# Mutating a minibinder against a sesquiterpene synthase

The target is a sesquiterpene synthase from lamiids, possibly a single domain of it.

Target sequence: MLDRLLILEVASIESEWLRVTLHKWLDDEYCPEDTNIEISKVAANSYYKSLVEGETDIGDILLKMASELESISYQDSFHGAFSSANAAVNLIIQRIGQL

Starting binder sequence: SKERKKEIKELKKKEVEAGDELMKLLEKGDGVDVLEAWEAFNELSDAFNEALHAFQKAAEKGEFSEEDEKEIDEAVRAFLDALRKFDEIIEKLR

Here is the predicted structure of the unmutated complex.
Amino acid sequence: MLDRLLILEVASIESEWLRVTLHKWLDDEYCPEDTNIEISKVAANSYYKSLVEGETDIGDILLKMASELESISYQDSFHGAFSSANAAVNLIIQRIGQL
Amino acid sequence: SKERKKEIKELKKKEVEAGDELMKLLEKGDGVDVLEAWEAFNELSDAFNEALHAFQKAAEKGEFSEEDEKEIDEAVRAFLDALRKFDEIIEKLR
Repeated sequence: MLDRLLILEVASIESEWLRVTLHKWLDDEYCPEDTNIEISKVAANSYYKSLVEGETDIGDILLKMASELESISYQDSFHGAFSSANAAVNLIIQRIGQL
Repeated sequence: SKERKKEIKELKKKEVEAGDELMKLLEKGDGVDVLEAWEAFNELSDAFNEALHAFQKAAEKGEFSEEDEKEIDEAVRAFLDALRKFDEIIEKLR
């Protein structure tokens, strides 16, 4: 019970970090688009679920995130589901390496 | 211009197709070392970002100077070189 609450708290913190960081990255390294807000929310939620489930394989995190990002319309965007998931995962790897 | 916007959209399509190939390798999970392919894809993605940035910078001005066109051409060329390298790596892993 206590270990589950800690897992949920950590997952919430890391998910929020990703949401903020990915949104800023997409705006800065690509261009500002309204779609960047939704991309970062979906990616962060996917990462949250992976952390809660105890997923440790970065490739599986990437594939699941890319799959969930397919729910967004990219018709008016220069982004894509896989490229956005890949950017998110690279940010996650960088964060882990800095800790 | 509309021609340049169409060109950038074509690069996006090629990047999407490359991402699909990398996803297929990741899904197989049969002991194939995909790290080289992943690193090549990251280089390809960076090159796309450079081409997009060059295009957007020129488009925001409302006109494409000779220097803007050169910058975009150089970025597109770099993308195509990165794509060639990625495709070579994918072929080695098949």

None of these binders has been made or assayed, so all structures and binding effects are predictions.

## K to R at position 12, F to Q at position 48

How does one mutation in each of the binder's first two helices affect the starting sequence?

The pair is predicted to be deleterious. Binder K12 hydrogen-bonds to the target backbone at Y74, S77 and H79, whereas R12 bonds only to H79 and lies against target W25 and Y30. Position 48 stays marginal. The binder also shifts, losing contacts from its I8 and K9, which may explain the cost.

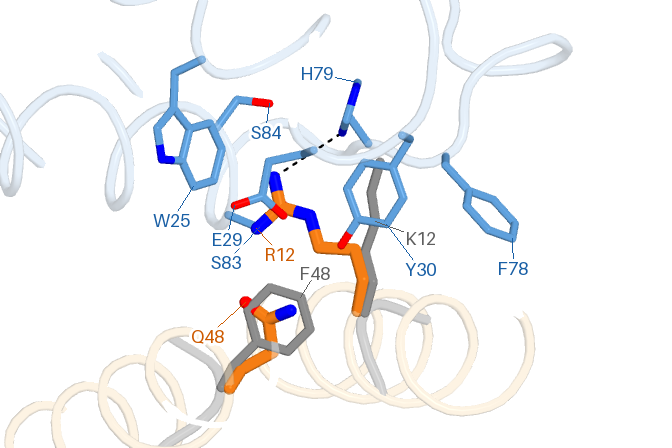
K to R at position 12 and F to Q at position 48 near target Y30, F78 and H79, with old side chains gray, new ones orange and target residues blue. Each close-up shows one of several predicted models, with close polar atoms joined by dashes; the text goes by what most predictions agree on, which may be fewer bonds.

## E to V at position 15, N to R at position 42

What follows from removing an acid and adding an arginine?

A strongly deleterious effect is predicted, with no reliable binding arrangement. Binder E15 only grazes the target, but N42 hydrogen-bonds to target N86 and N90. Arginine may be too long for that role, though neither mutation is isolated.

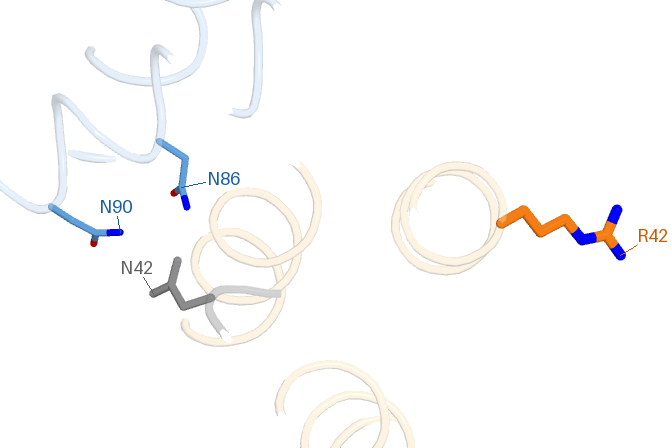
N to R at position 42, overlaid on the parent pose beside target N86 and N90.

## K to L at position 9, K to I at position 12

How do hydrophobic replacements for two first-helix lysines fare?

They are predicted to be strongly deleterious, leaving the binder's placement uncertain. Both lysines hydrogen-bond to the backbone of the target loop around F78, which leucine and isoleucine side chains cannot do.

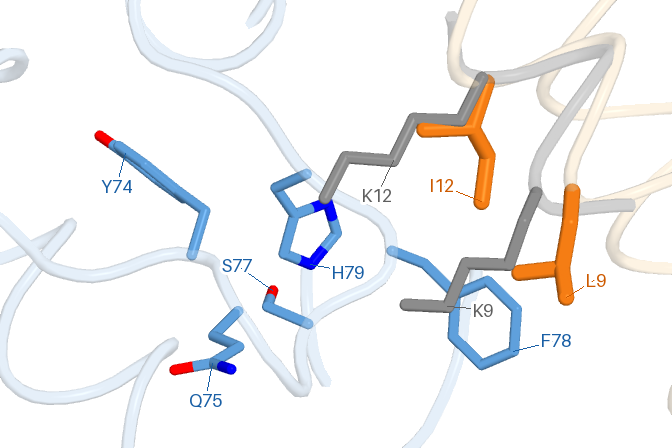
K to L at position 9 and K to I at position 12, beside target Y74, S77, F78 and H79.

## N to A at position 42, F to L at position 48

What happens when two second-helix side chains shrink?

This variant is predicted to be strongly deleterious and has no dependable pose. Alanine cannot make binder N42's bonds to target N86 and N90. That is a plausible cause, although trimming binder F48 may contribute.

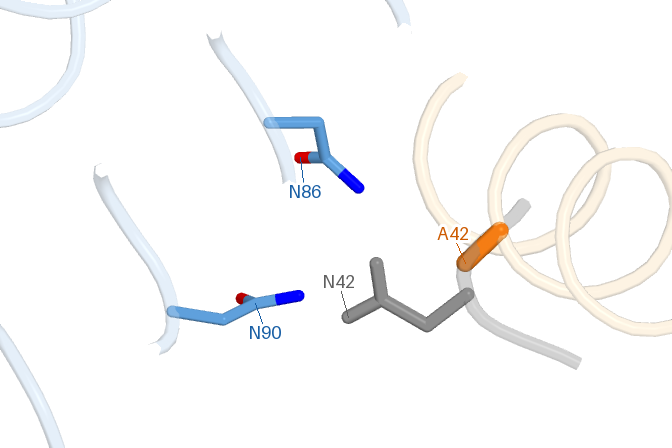
N to A at position 42, with target N86 and N90.

## W to V at position 38, N to V at position 49

What do two valines do in the second helix?

Their predicted effect is strongly deleterious. Binder W38 covers target I58, L62 and V89 and hydrogen-bonds to N86, while V38 merely brushes N86. Position 49 still meets target Y30, so losing the large ring seems the likelier cause.

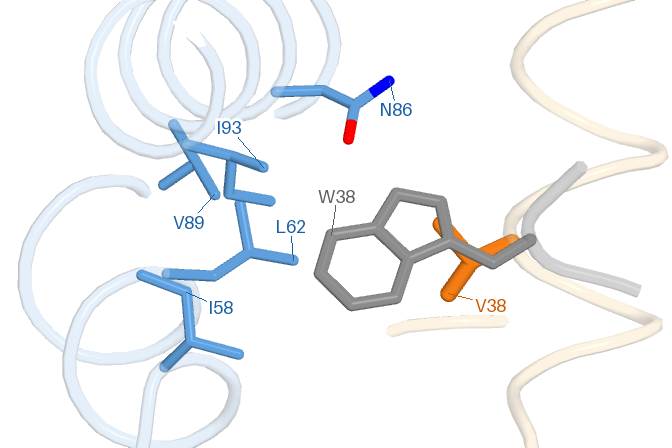
W to V at position 38, with target I58, L62, N86 and V89.

## E to Q at position 15

Does removing this first-helix charge matter?

The mutation is predicted to be neutral, and the parent sequence stays unchanged. Either side chain only skims target Y30 and S83, suggesting that the charge contributes little.

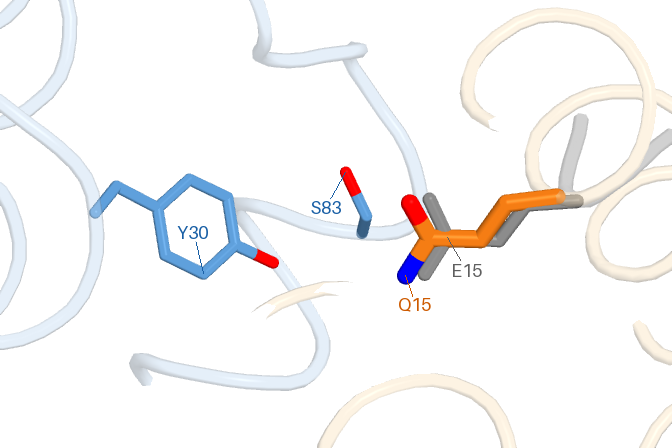
E to Q at position 15, near target Y30 and S83.

## F to H at position 41

How does a smaller, more polar ring fare in the second helix?

Histidine is predicted to be strongly deleterious, with no trustworthy pose. Binder F41 rests on target F82 and N86, and histidine probably makes a poorer partner for the nonpolar F82 ring.

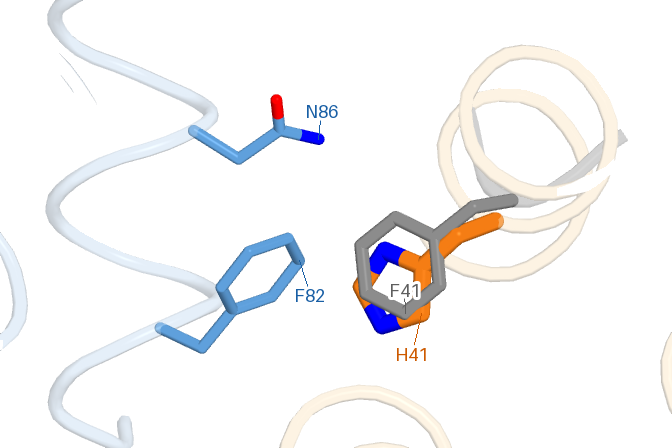
F to H at position 41, beside target F82 and N86.

## K to Y at position 5, F to Y at position 41

What comes of introducing two tyrosines?

Together they are predicted to be beneficial, and this variant becomes the parent sequence. Binder K5 has no lasting contact, but Y5 reaches target F78. Binder Y41 keeps the contacts with target F82 and N86. The added aromatic contact may outweigh a lost bond from binder K9 to target S77, but either mutation could be responsible.

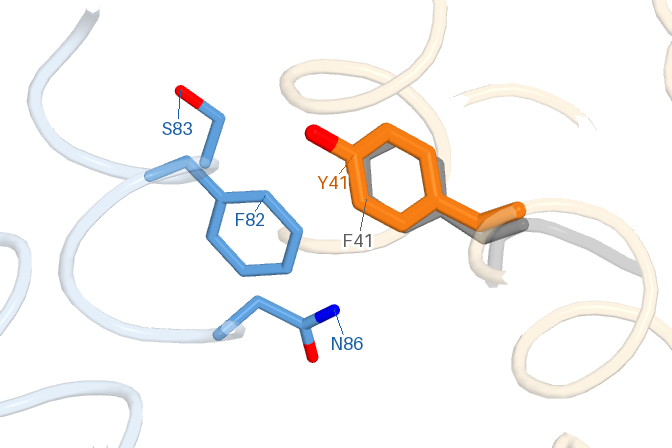
F to Y at position 41, with target F82, S83 and N86.

## K to R at position 9, L to I at position 26

Do two conservative first-helix mutations make a difference?

They are predicted to be beneficial, and both enter the parent sequence. Binder R9 stays against target F78 and restores the S77 backbone bond, perhaps through its longer reach. Binder position 26 keeps target L63 while trading L62 and F82 for G59. Their separate contributions are unknown.

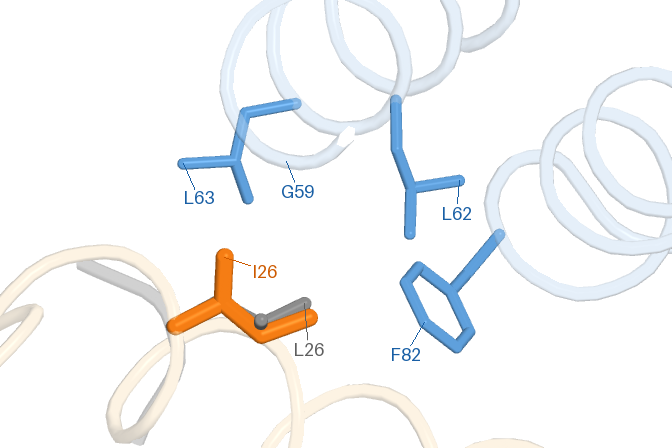
L to I at position 26, among target G59, L62, L63 and F82.

## Y to M at position 5

What if a flexible chain replaces this ring?

The change is predicted to be deleterious. Unlike Y5, binder M5 does not settle on target F78, and binder R9 loses its bond to target S77. This single mutation suggests that the tyrosine itself matters.

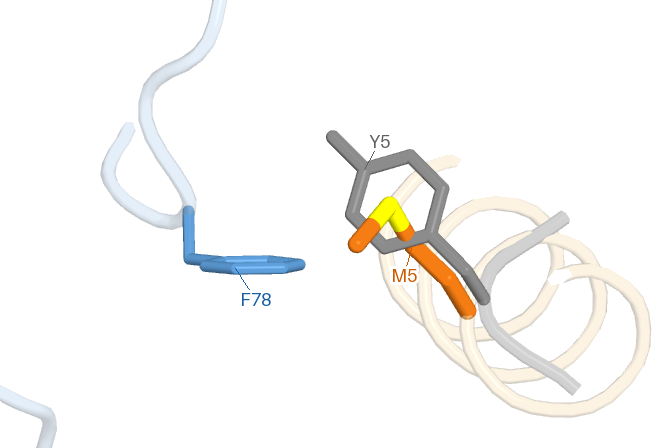
Y to M at position 5, near target F78.

## G to S at position 19, Y to F at position 41

What results when the first helix gains a hydroxyl and the second loses one?

The predicted result is deleterious. Binder S19 touches target F82 more fully than glycine does, and F41 retains target F82 and N86. These contacts do not explain the decline.

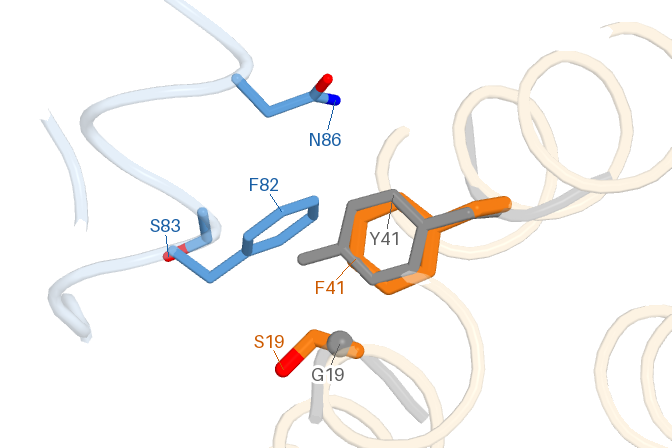
G to S at position 19 and Y to F at position 41, with target F82, S83 and N86.

## Y to M at position 5, E to Q at position 15

How do these two earlier mutations behave together?

The combination is predicted to be deleterious. Binder M5 does contact target F78 here, and Q15 remains peripheral, so the contacts offer no clear reason. The single mutations point toward the loss of tyrosine.

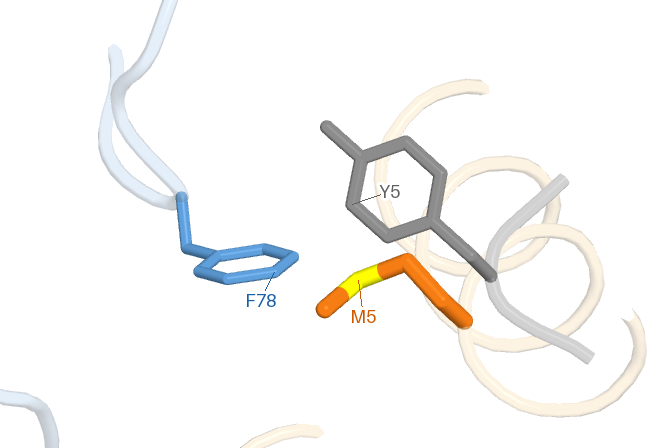
Y to M at position 5, alongside target F78.

## Y to R at position 5, E to K at position 15

What does more positive charge on the first helix do?

This pair is predicted to be deleterious. Binder K15 gains a hydrogen bond to target Y30, and binder K12 exchanges its bond to the target's F78 backbone for bonds at Y74, S77 and H79. However, binder positions 5 and 9 both let go of F78, and R9 loses target S77. The new bonds apparently do not compensate.

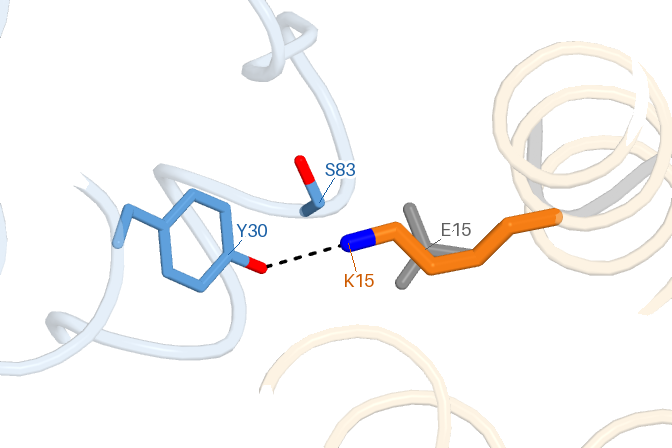
E to K at position 15, with target Y30 and S83.

## I to M at position 8, M to R at position 23

How does the binder respond to two longer first-helix side chains?

A beneficial effect is predicted, making this the new parent sequence. Binder M8 meets target F78 as isoleucine does. Position 23 gives up target L63, keeps F82 and forms a salt bridge with E70. That charge pairing is a plausible explanation, though it is not isolated.

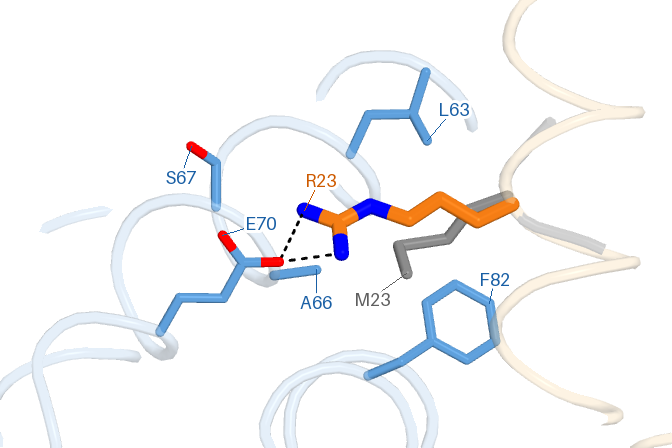
M to R at position 23, with target L63, E70 and F82.

## R to W at position 9, G to R at position 19

What is the effect of tryptophan and arginine at these first-helix sites?

They are predicted to be strongly deleterious, and no convincing complex emerges. Tryptophan may forfeit binder R9's bond to the target's S77 backbone, while arginine may crowd target F82, which binder G19 only just reaches.

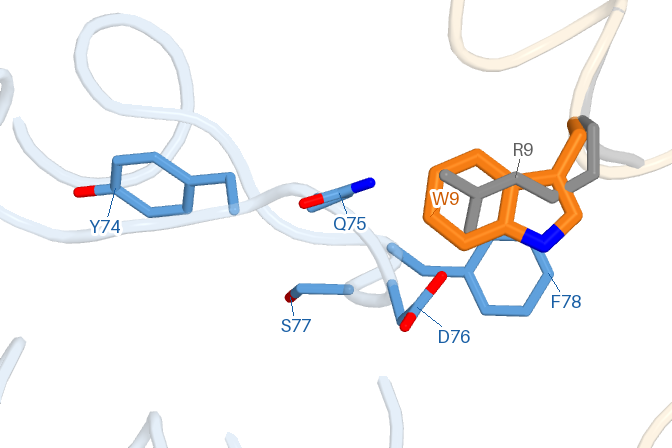
R to W at position 9, overlaid on the parent pose near target D76, S77 and F78.

## N to I at position 49

What happens when this second-helix amide becomes a hydrocarbon?

Isoleucine is predicted to be beneficial and joins the parent sequence. Binder N49 hydrogen-bonds to target E29 and touches Y30, whereas I49 nestles against target W25 and Y30. Binder K12 and F48 also gain contacts with Y30, and binder L52 with target C31. Covering the aromatic rings seems worth more than the lost bond.

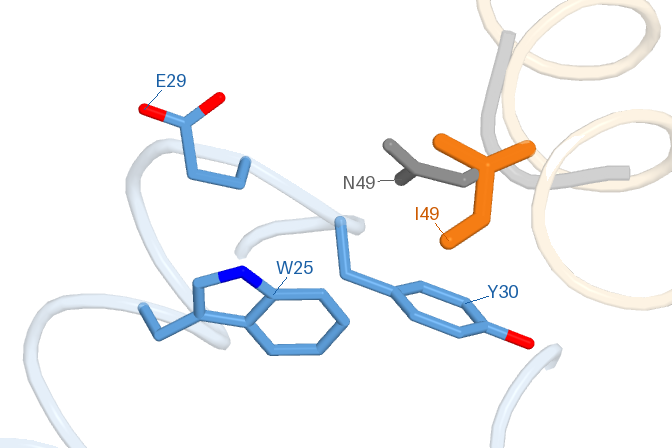
N to I at position 49, with target W25, E29 and Y30.

## What this target wants from a binder

That last variant is the best overall, with predicted binding far better than the start. It carries Y5, M8, R9, R23, I26, Y41 and I49.

Final binder sequence: SKERYKEMRELKKKEVEAGDELRKLIEKGDGVDVLEAWEAYNELSDAFIEALHAFQKAAEKGEFSEEDEKEIDEAVRAFLDALRKFDEIIEKLR

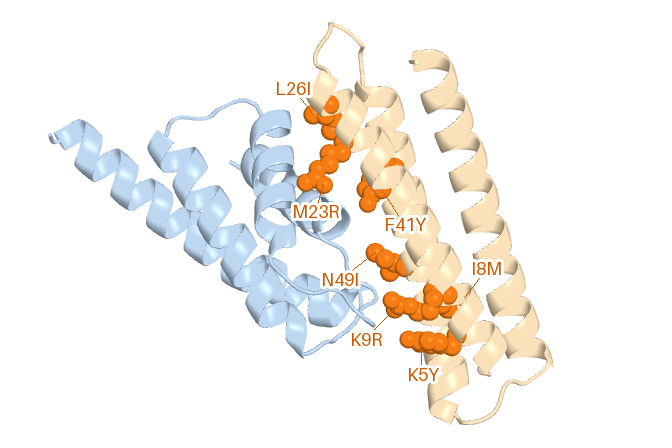
The final complex, with the target pale blue, the binder pale orange and mutated side chains as orange spheres.

At the target's F78 loop, the predictions favor tyrosine at binder position 5, a nonpolar chain at 8, and long hydrogen-bond donors at 9 and 12, specifically R9 and K12. Around target L63 and F82, they favor nonpolar binder residues at 22 and 26, tyrosine or phenylalanine at 41, and an arginine at 23 that reaches target E70.

Binder W38 and N42 supply bulk and hydrogen bonds near target N86, V89 and N90. Hydrophobic binder residues at 48, 49 and 52 cover the patch around target Y30.

The predictions argue directly against histidine at binder position 41 and methionine at 5. Less certainly, because these mutations come in pairs, they disfavor shrinking W38, replacing N42 or K12, making position 9 hydrophobic, and enlarging G19.